Scientist: The target is a bacterial PIN domain-containing protein: MNLFFDTSALVKYFHIEEGTEQVTALIHDSDHEVWILGLARTEFISALFKKYRTRVIDSEQLDLAIAGFEVEYTTFNVEPLSPSVTREAEELLKKYGKYEGLRTLDALHLGGFRLLADEGWVFVSADEVLCNTARLEGFKVINPCSQNESSN

The starting nanobody, numbered sequentially like the target, is: QVQLVESGGGLVQAGGSLRLSCAASGRTSSLYPMGWFRQAQGKEREFVATIRWRLGATYYTNSVKGRFTISRDDATNTVYLQMNSLKPEDTAIYYCAALRYAFVLFFTSPEEYDYWGQGTQVTVSS

This is the structural model for those sequences.
Amino acid sequence: MNLFFDTSALVKYFHIEEGTEQVTALIHDSDHEVWILGLARTEFISALFKKYRTRVIDSEQLDLAIAGFEVEYTTFNVEPLSPSVTREAEELLKKYGKYEGLRTLDALHLGGFRLLADEGWVFVSADEVLCNTARLEGFKVINPCSQNESSN
Amino acid sequence: QVQLVESGGGLVQAGGSLRLSCAASGRTSSLYPMGWFRQAQGKEREFVATIRWRLGATYYTNSVKGRFTISRDDATNTVYLQMNSLKPEDTAIYYCAALRYAFVLFFTSPEEYDYWGQGTQVTVSS
């Protein structure tokens, strides 16, 4: 099964928080292919350097975190941020910008998914607003934080 | 629950070698990353080494690179730390630790780990 992760879902694999158990299970299933837009890497690296600048981590911790991320990154299928992805994102913004409040970064992730997706592909996001937009496009969606259907 | 049991500590002359073992039991999974921390007298617990289950990737603190080797036996859910060229500054209690989930970015931080062994003493005499 092909799973396309936006950054909101992907970070749960790398930082323990709500949804980490489900994201980890999805990524580690040998029958799954994990996809990301290349923008997700840029967003992640930027977040690590912010933690260094704000003294949350030191230089050795930063270096080891980058090394650990780069190793895991080799296991993902990466879609480049292409002009075609940008055009898909713009089309989505024209459709969902007014009433659904779709914004640039979310539109790029969803646009990248729309460009690649075939039958049976799943969009994975922890952003429920973005998940709802993806459902309006007719896509299958997993929100790793919405598995609380038993109200617990 | 995961239980971690360390073994292999002891007294050794400088330049010598020791091999530490950490056996994981209970509600175990081959998905738990495992590693080693150490605590010298009067100091905070510090990261030594960790091993990733998926790709076998290993990470070491700078002071042990080239001297220590971490490895894993997936069949027995056991992690080893081969310590060569031991120095008096390697004297510490060595703790095995495991993460509840497959990976965290800040795997060098003790507070990220949920499971700890009781520790095994390593003493390196000159």

All structures and binding effects here are computed predictions, not measurements.

What happens on swapping the binder's arginine 52 to asparagine and serine 109 to glycine?

Colleague: Arg52 in CDR2 forms a salt bridge with target Glu72, and Ser109 in CDR3 hydrogen-bonds to target Gln61. Predicted affinity decreases. No reliable pose emerges, and neither swap can be blamed individually.

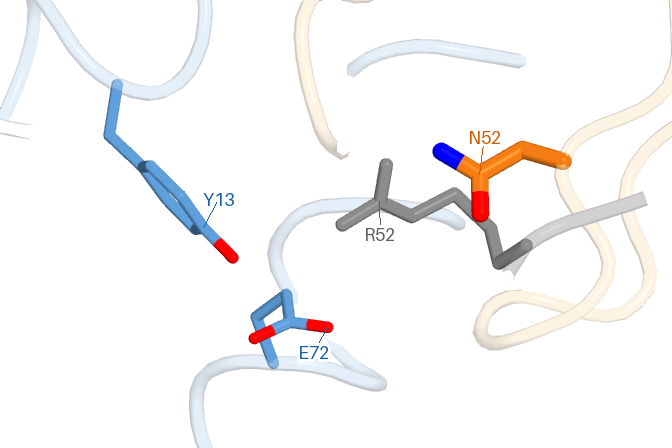
Arginine 52 to asparagine near target Tyr13 and Glu72, with the old side chain gray, the new orange and target residues blue. Dashes in these pictures mark polar contacts in a single prediction; the text follows the consensus of the predictions, so the two can differ.

Scientist: And proline 33 to serine, phenylalanine 103 to glycine and glutamate 112 to lysine?

Colleague: Pro33 in CDR1 has no stable contact. In CDR3, Phe103 rests against target Phe14 and Gly68, and Glu112 grazes target Ile16. Predicted affinity is much higher, making this the running best. The pose shifts, with binder Tyr32 hydrogen-bonding to target Glu72 and binder Tyr101 reaching target Thr24. Removing the ring may let the loop resettle, though the three effects are entangled.

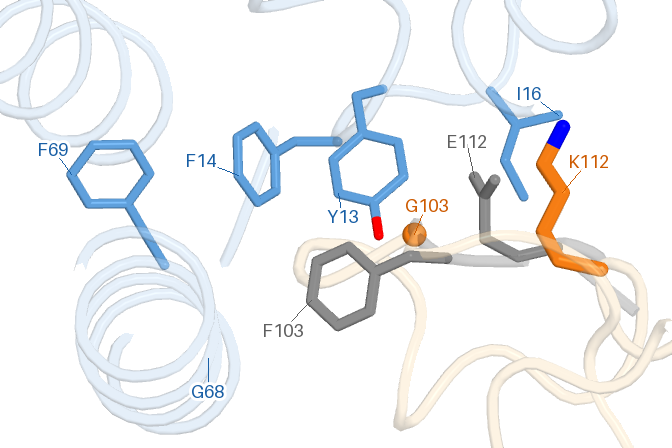
Phenylalanine 103 to glycine and glutamate 112 to lysine, with target Tyr13, Phe14, Ile16 and Gly68.

Scientist: What about leucine 99 to serine?

Colleague: This CDR3 leucine just brushes target Ile16. Predicted binding is reduced, so it stays. Serine makes no lasting contact, and although binder Arg54 gains a salt bridge to target Glu72, the loop may lose some support.

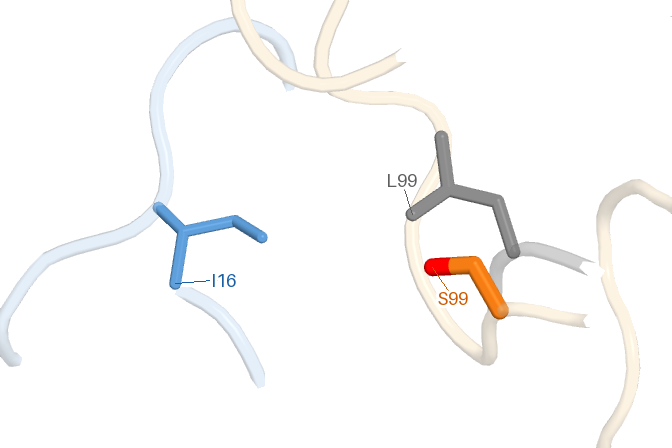
Leucine 99 to serine beside target Ile16.

Scientist: Tyrosine 101 to glutamate, with phenylalanine 106 to glutamine?

Colleague: In CDR3, Tyr101 covers target Ile16, Thr20, Glu21 and Thr24, while Phe106 lies against target His15 and Ile16. The modelled interface deteriorates sharply. Gln106 keeps those neighbours, but Glu101 covers less and puts a negative charge near target Glu21. Repulsion and lost packing are plausible causes.

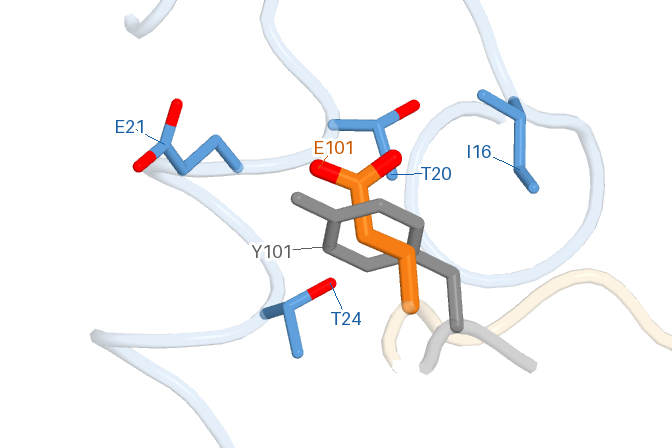
Tyrosine 101 to glutamate among target Ile16, Thr20, Glu21 and Thr24.

Scientist: What does arginine 52 to asparagine do alone?

Colleague: Arg52 still pairs with target Glu72. Predicted affinity increases, and the swap is kept. Asn52 hydrogen-bonds to that glutamate, while binder Arg54 gains a salt bridge to it and contacts target His28. The shorter side chain may suit the shifted pose, so its earlier result could reflect the old pose or the accompanying glycine.

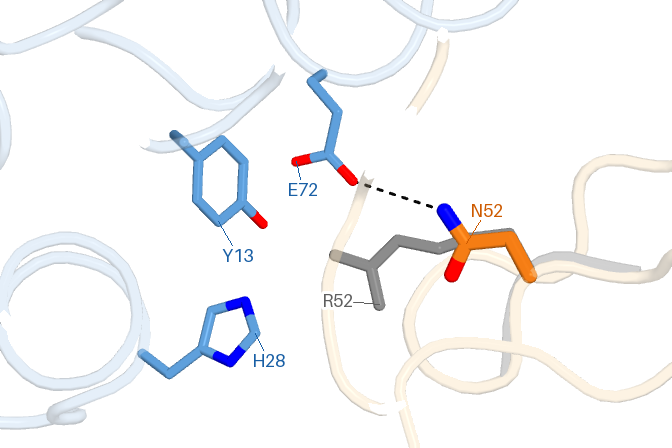
Arginine 52 to asparagine with target Tyr13, His28 and Glu72.

Scientist: And threonine 108 to isoleucine?

Colleague: Thr108 in CDR3 skims target Glu60, Gln61 and Leu64. Predicted affinity is lower. Isoleucine settles against target Gln61, but a greasy side chain may suit this largely polar edge poorly.

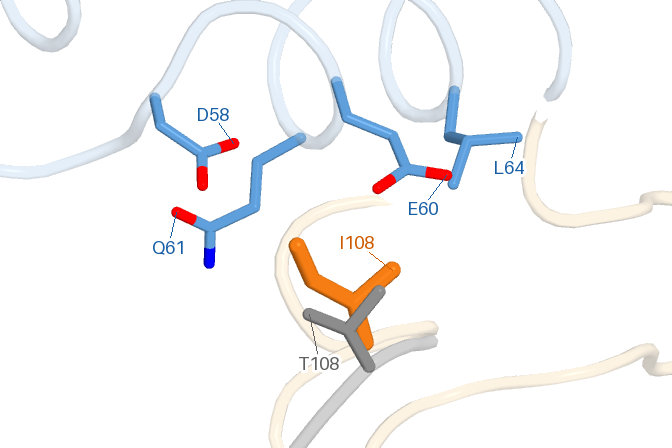
Threonine 108 to isoleucine near target Glu60, Gln61 and Leu64.

Scientist: How about tyrosine 32 to serine, leucine 55 to phenylalanine and phenylalanine 106 to tyrosine?

Colleague: Tyr32 in CDR1 hydrogen-bonds to target Glu72, Leu55 in CDR2 meets target Val71, Glu72 and Thr75, and Phe106 meets target His15 and Ile16. The variant is predicted to be damaging. Positions 32 and 55 both lose target Glu72, which may outweigh new hydrogen bonds from binder Tyr106.

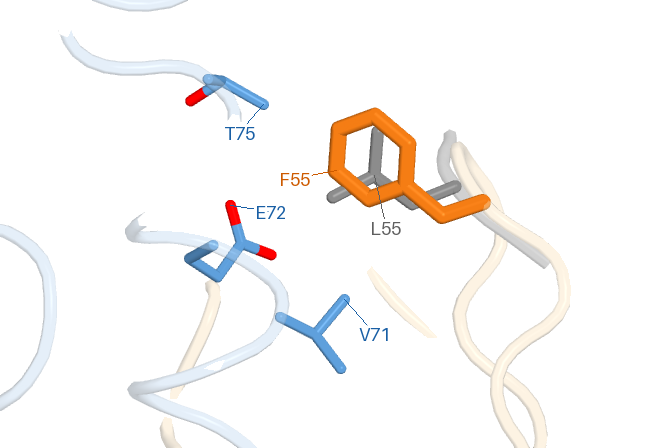
Leucine 55 to phenylalanine against target Val71, Glu72 and Thr75.

Scientist: Tyrosine 59 to arginine, alanine 102 to proline and leucine 105 to glutamate?

Colleague: Tyr59 in CDR2 lies along target Leu64, Ala67 and Gly68. In CDR3, Ala102 touches target Tyr13, and Leu105 nestles among target His15, Leu48 and Lys51. Predicted affinity decreases greatly, with no dependable pose. Placing charges on two packing surfaces is probably costly, and proline may also distort the loop.

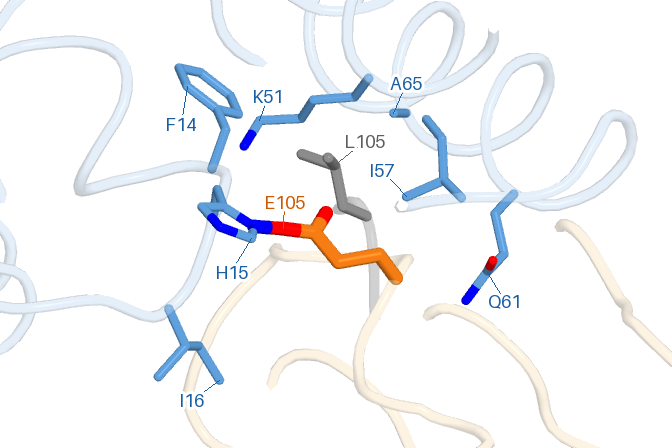
Leucine 105 to glutamate with target Phe14, His15, Lys51 and Ile57.

Scientist: What about leucine 31 to isoleucine with arginine 100 to proline?

Colleague: Leu31 in CDR1 has no persistent contact, and Arg100 in CDR3 grazes target Thr24. Predicted binding is reduced. Neither replacement engages the target, and binder Tyr101 loses target Glu21, but these contacts offer no clear explanation.

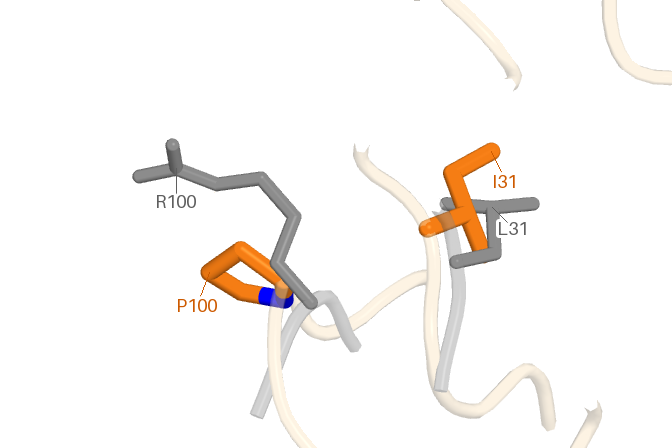
Arginine 100 to proline and leucine 31 to isoleucine, with no target residue close enough to draw.

Scientist: And leucine 99 to tyrosine, phenylalanine 106 to tyrosine and threonine 108 to isoleucine?

Colleague: Leu99 brushes target Ile16, Phe106 rests on target His15 and Ile16, and Thr108 skims the edge around target Gln61. The modelled interface deteriorates. Tyr99 has no stable contact, Tyr106 hydrogen-bonds to target His15, and Ile108 leans on target Gln61. The isoleucine is a suspect, being damaging alone.

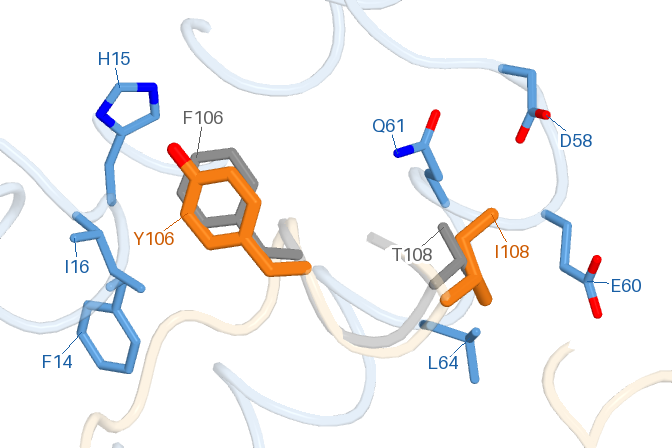
Phenylalanine 106 to tyrosine and threonine 108 to isoleucine, with target His15, Ile16, Gln61 and Leu64.

Scientist: Leucine 99 to serine with arginine 100 to proline?

Colleague: The old residues lightly touch target Ile16 and Thr24, respectively. Predicted binding is improved, and both swaps join the running best. Binder Gly103 and Leu105 gain backbone-to-backbone hydrogen bonds with target Tyr13 and Phe14, respectively. Serine is damaging alone, as is proline alongside Ile31, so they probably cooperate in shaping the loop.

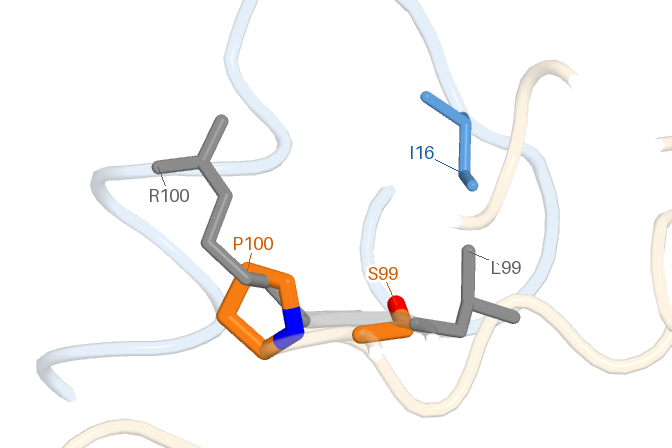
Arginine 100 to proline and leucine 99 to serine, with target Ile16.

Scientist: How about arginine 54 to glutamine, tyrosine 101 to valine and glycine 103 to valine?

Colleague: Arg54 in CDR2 now grazes target Ile27 and His28, Tyr101 covers target Ile16, Thr20 and Thr24, and Gly103 bonds to the backbone of target Tyr13. Predicted affinity is far lower, and the pose is uncertain. Losing the broad tyrosine ring probably contributes.

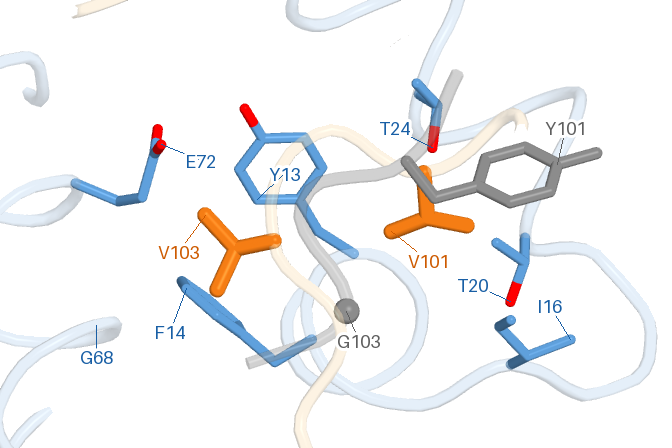
Tyrosine 101 to valine and glycine 103 to valine, with target Tyr13, Ile16, Thr20 and Thr24.

Scientist: And proline 100 to alanine with tyrosine 101 to threonine?

Colleague: Pro100 brushes target Thr24 and His28, and Tyr101 covers the same patch as before. Predicted binding is greatly reduced. Ala100 loses contact, and Thr101 scarcely reaches target Ile16 and Thr20. This again suggests the ring matters, though removing proline may also loosen the loop.

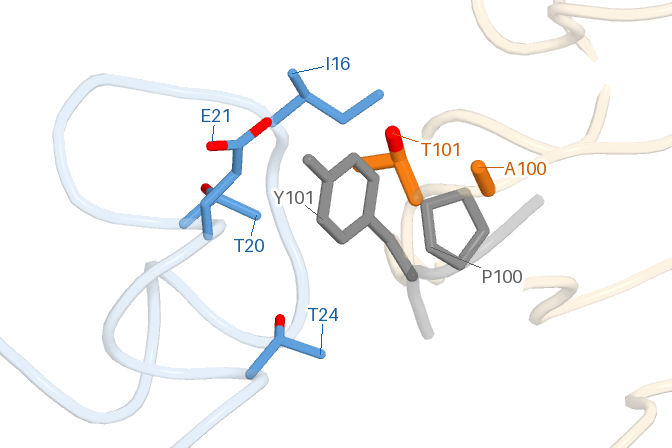
Tyrosine 101 to threonine and proline 100 to alanine, with target Ile16, Thr20, Glu21 and Thr24.

Scientist: Asparagine 52 to glutamine with leucine 105 to lysine?

Colleague: Asn52 hydrogen-bonds to target Glu72, and Leu105 sits among target Phe14, His15, Phe44, Leu48 and Lys51. The pair is predicted to be severely damaging. No trustworthy pose results. Lysine would bring charge into a mostly hydrophobic pocket beside another lysine, although the longer glutamine may also fit badly.

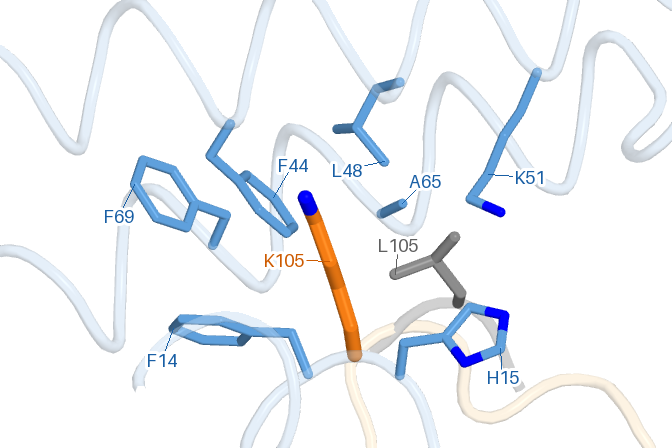
Leucine 105 to lysine, laid onto the earlier design's pose, with target Phe14, Phe44, Leu48 and Lys51.

Scientist: What about leucine 31 to isoleucine with asparagine 52 to arginine?

Colleague: Leu31 has no stable partner, while Asn52 bonds to target Glu72. Predicted affinity decreases steeply. Ile31 stays unengaged, Arg52 hardly reaches the glutamate, and binder Leu105 and Phe106 lose some packing. Arginine may be too long for this pose, consistent with the earlier single swap there.

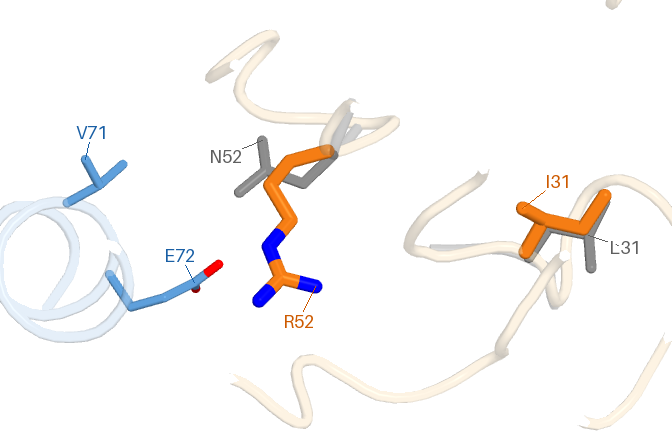
Asparagine 52 to arginine and leucine 31 to isoleucine, with target Val71 and Glu72.

Scientist: Tryptophan 53 to leucine, proline 100 to arginine and glycine 103 to leucine?

Colleague: Trp53 in CDR2 makes no lasting contact, Pro100 grazes target Thr24 and His28, and Gly103 bonds to target Tyr13. Predicted binding is essentially unchanged, so the running best stands. Arg100 forms a salt bridge with target Glu21, perhaps offsetting backbone bonds lost at binder positions 103 and 104. Glycine is apparently not indispensable.

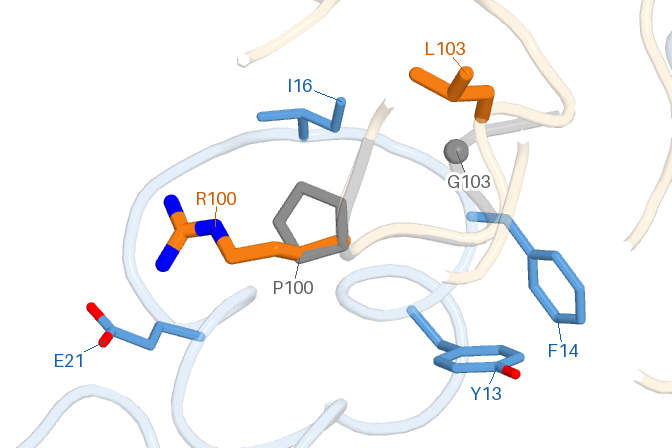
Glycine 103 to leucine and proline 100 to arginine, with target Tyr13, Phe14, Ile16 and Glu21.

Scientist: And lysine 112 to glutamate?

Colleague: Lys112 rests against target Ile16. Predicted affinity is much lower. Glutamate keeps that contact, but binder Phe106 and Phe107 lose some packing. Charge may be the reason, since target Glu17 and Glu18 follow in sequence, though the lysine shows no salt bridge.

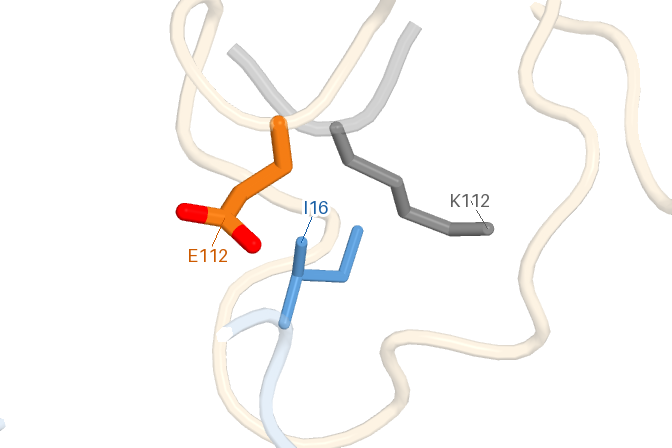
Lysine 112 to glutamate beside target Ile16.

Scientist: Which design is best overall?

Colleague: The binder carrying Ser33, Asn52, Ser99, Pro100, Gly103 and Lys112: QVQLVESGGGLVQAGGSLRLSCAASGRTSSLYSMGWFRQAQGKEREFVATINWRLGATYYTNSVKGRFTISRDDATNTVYLQMNSLKPEDTAIYYCAASPYAGVLFFTSPEKYDYWGQGTQVTVSS

Its predicted affinity is far higher than the starting design's, and its interface is confidently modelled.

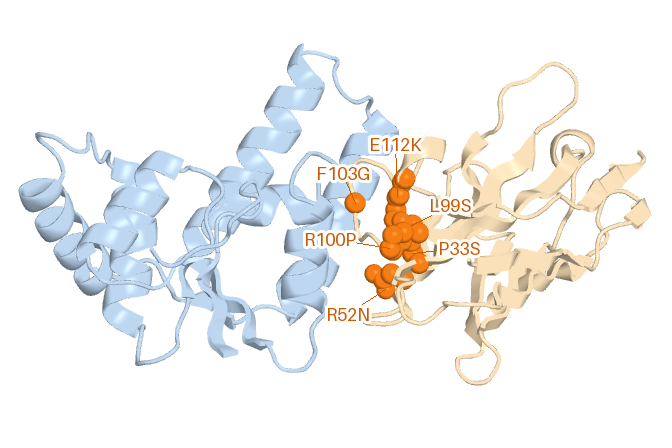
The final complex, with the target pale blue, the binder pale orange and side chains differing from the start as orange spheres.

Scientist: What does this target want from a binder?

Colleague: The predictions favor a CDR3 whose backbone pairs with target Tyr13 and Phe14, apparently helped by binder Ser99 and Pro100 together. They favor an aromatic ring at 101 over target Ile16, Thr20 and Thr24, a hydrophobic leucine at 105, and phenylalanine at 106, though that evidence comes from combined swaps. Binder Leu55 and Tyr59 cover the helix spanning target Leu64 to Thr75, while binder Tyr32 and Asn52 hydrogen-bond to target Glu72.

Single swaps support a short amide over arginine at binder position 52, and lysine over glutamate at 112. The models suggest avoiding small or acidic residues at 101, either charge at 105, and isoleucine at 108.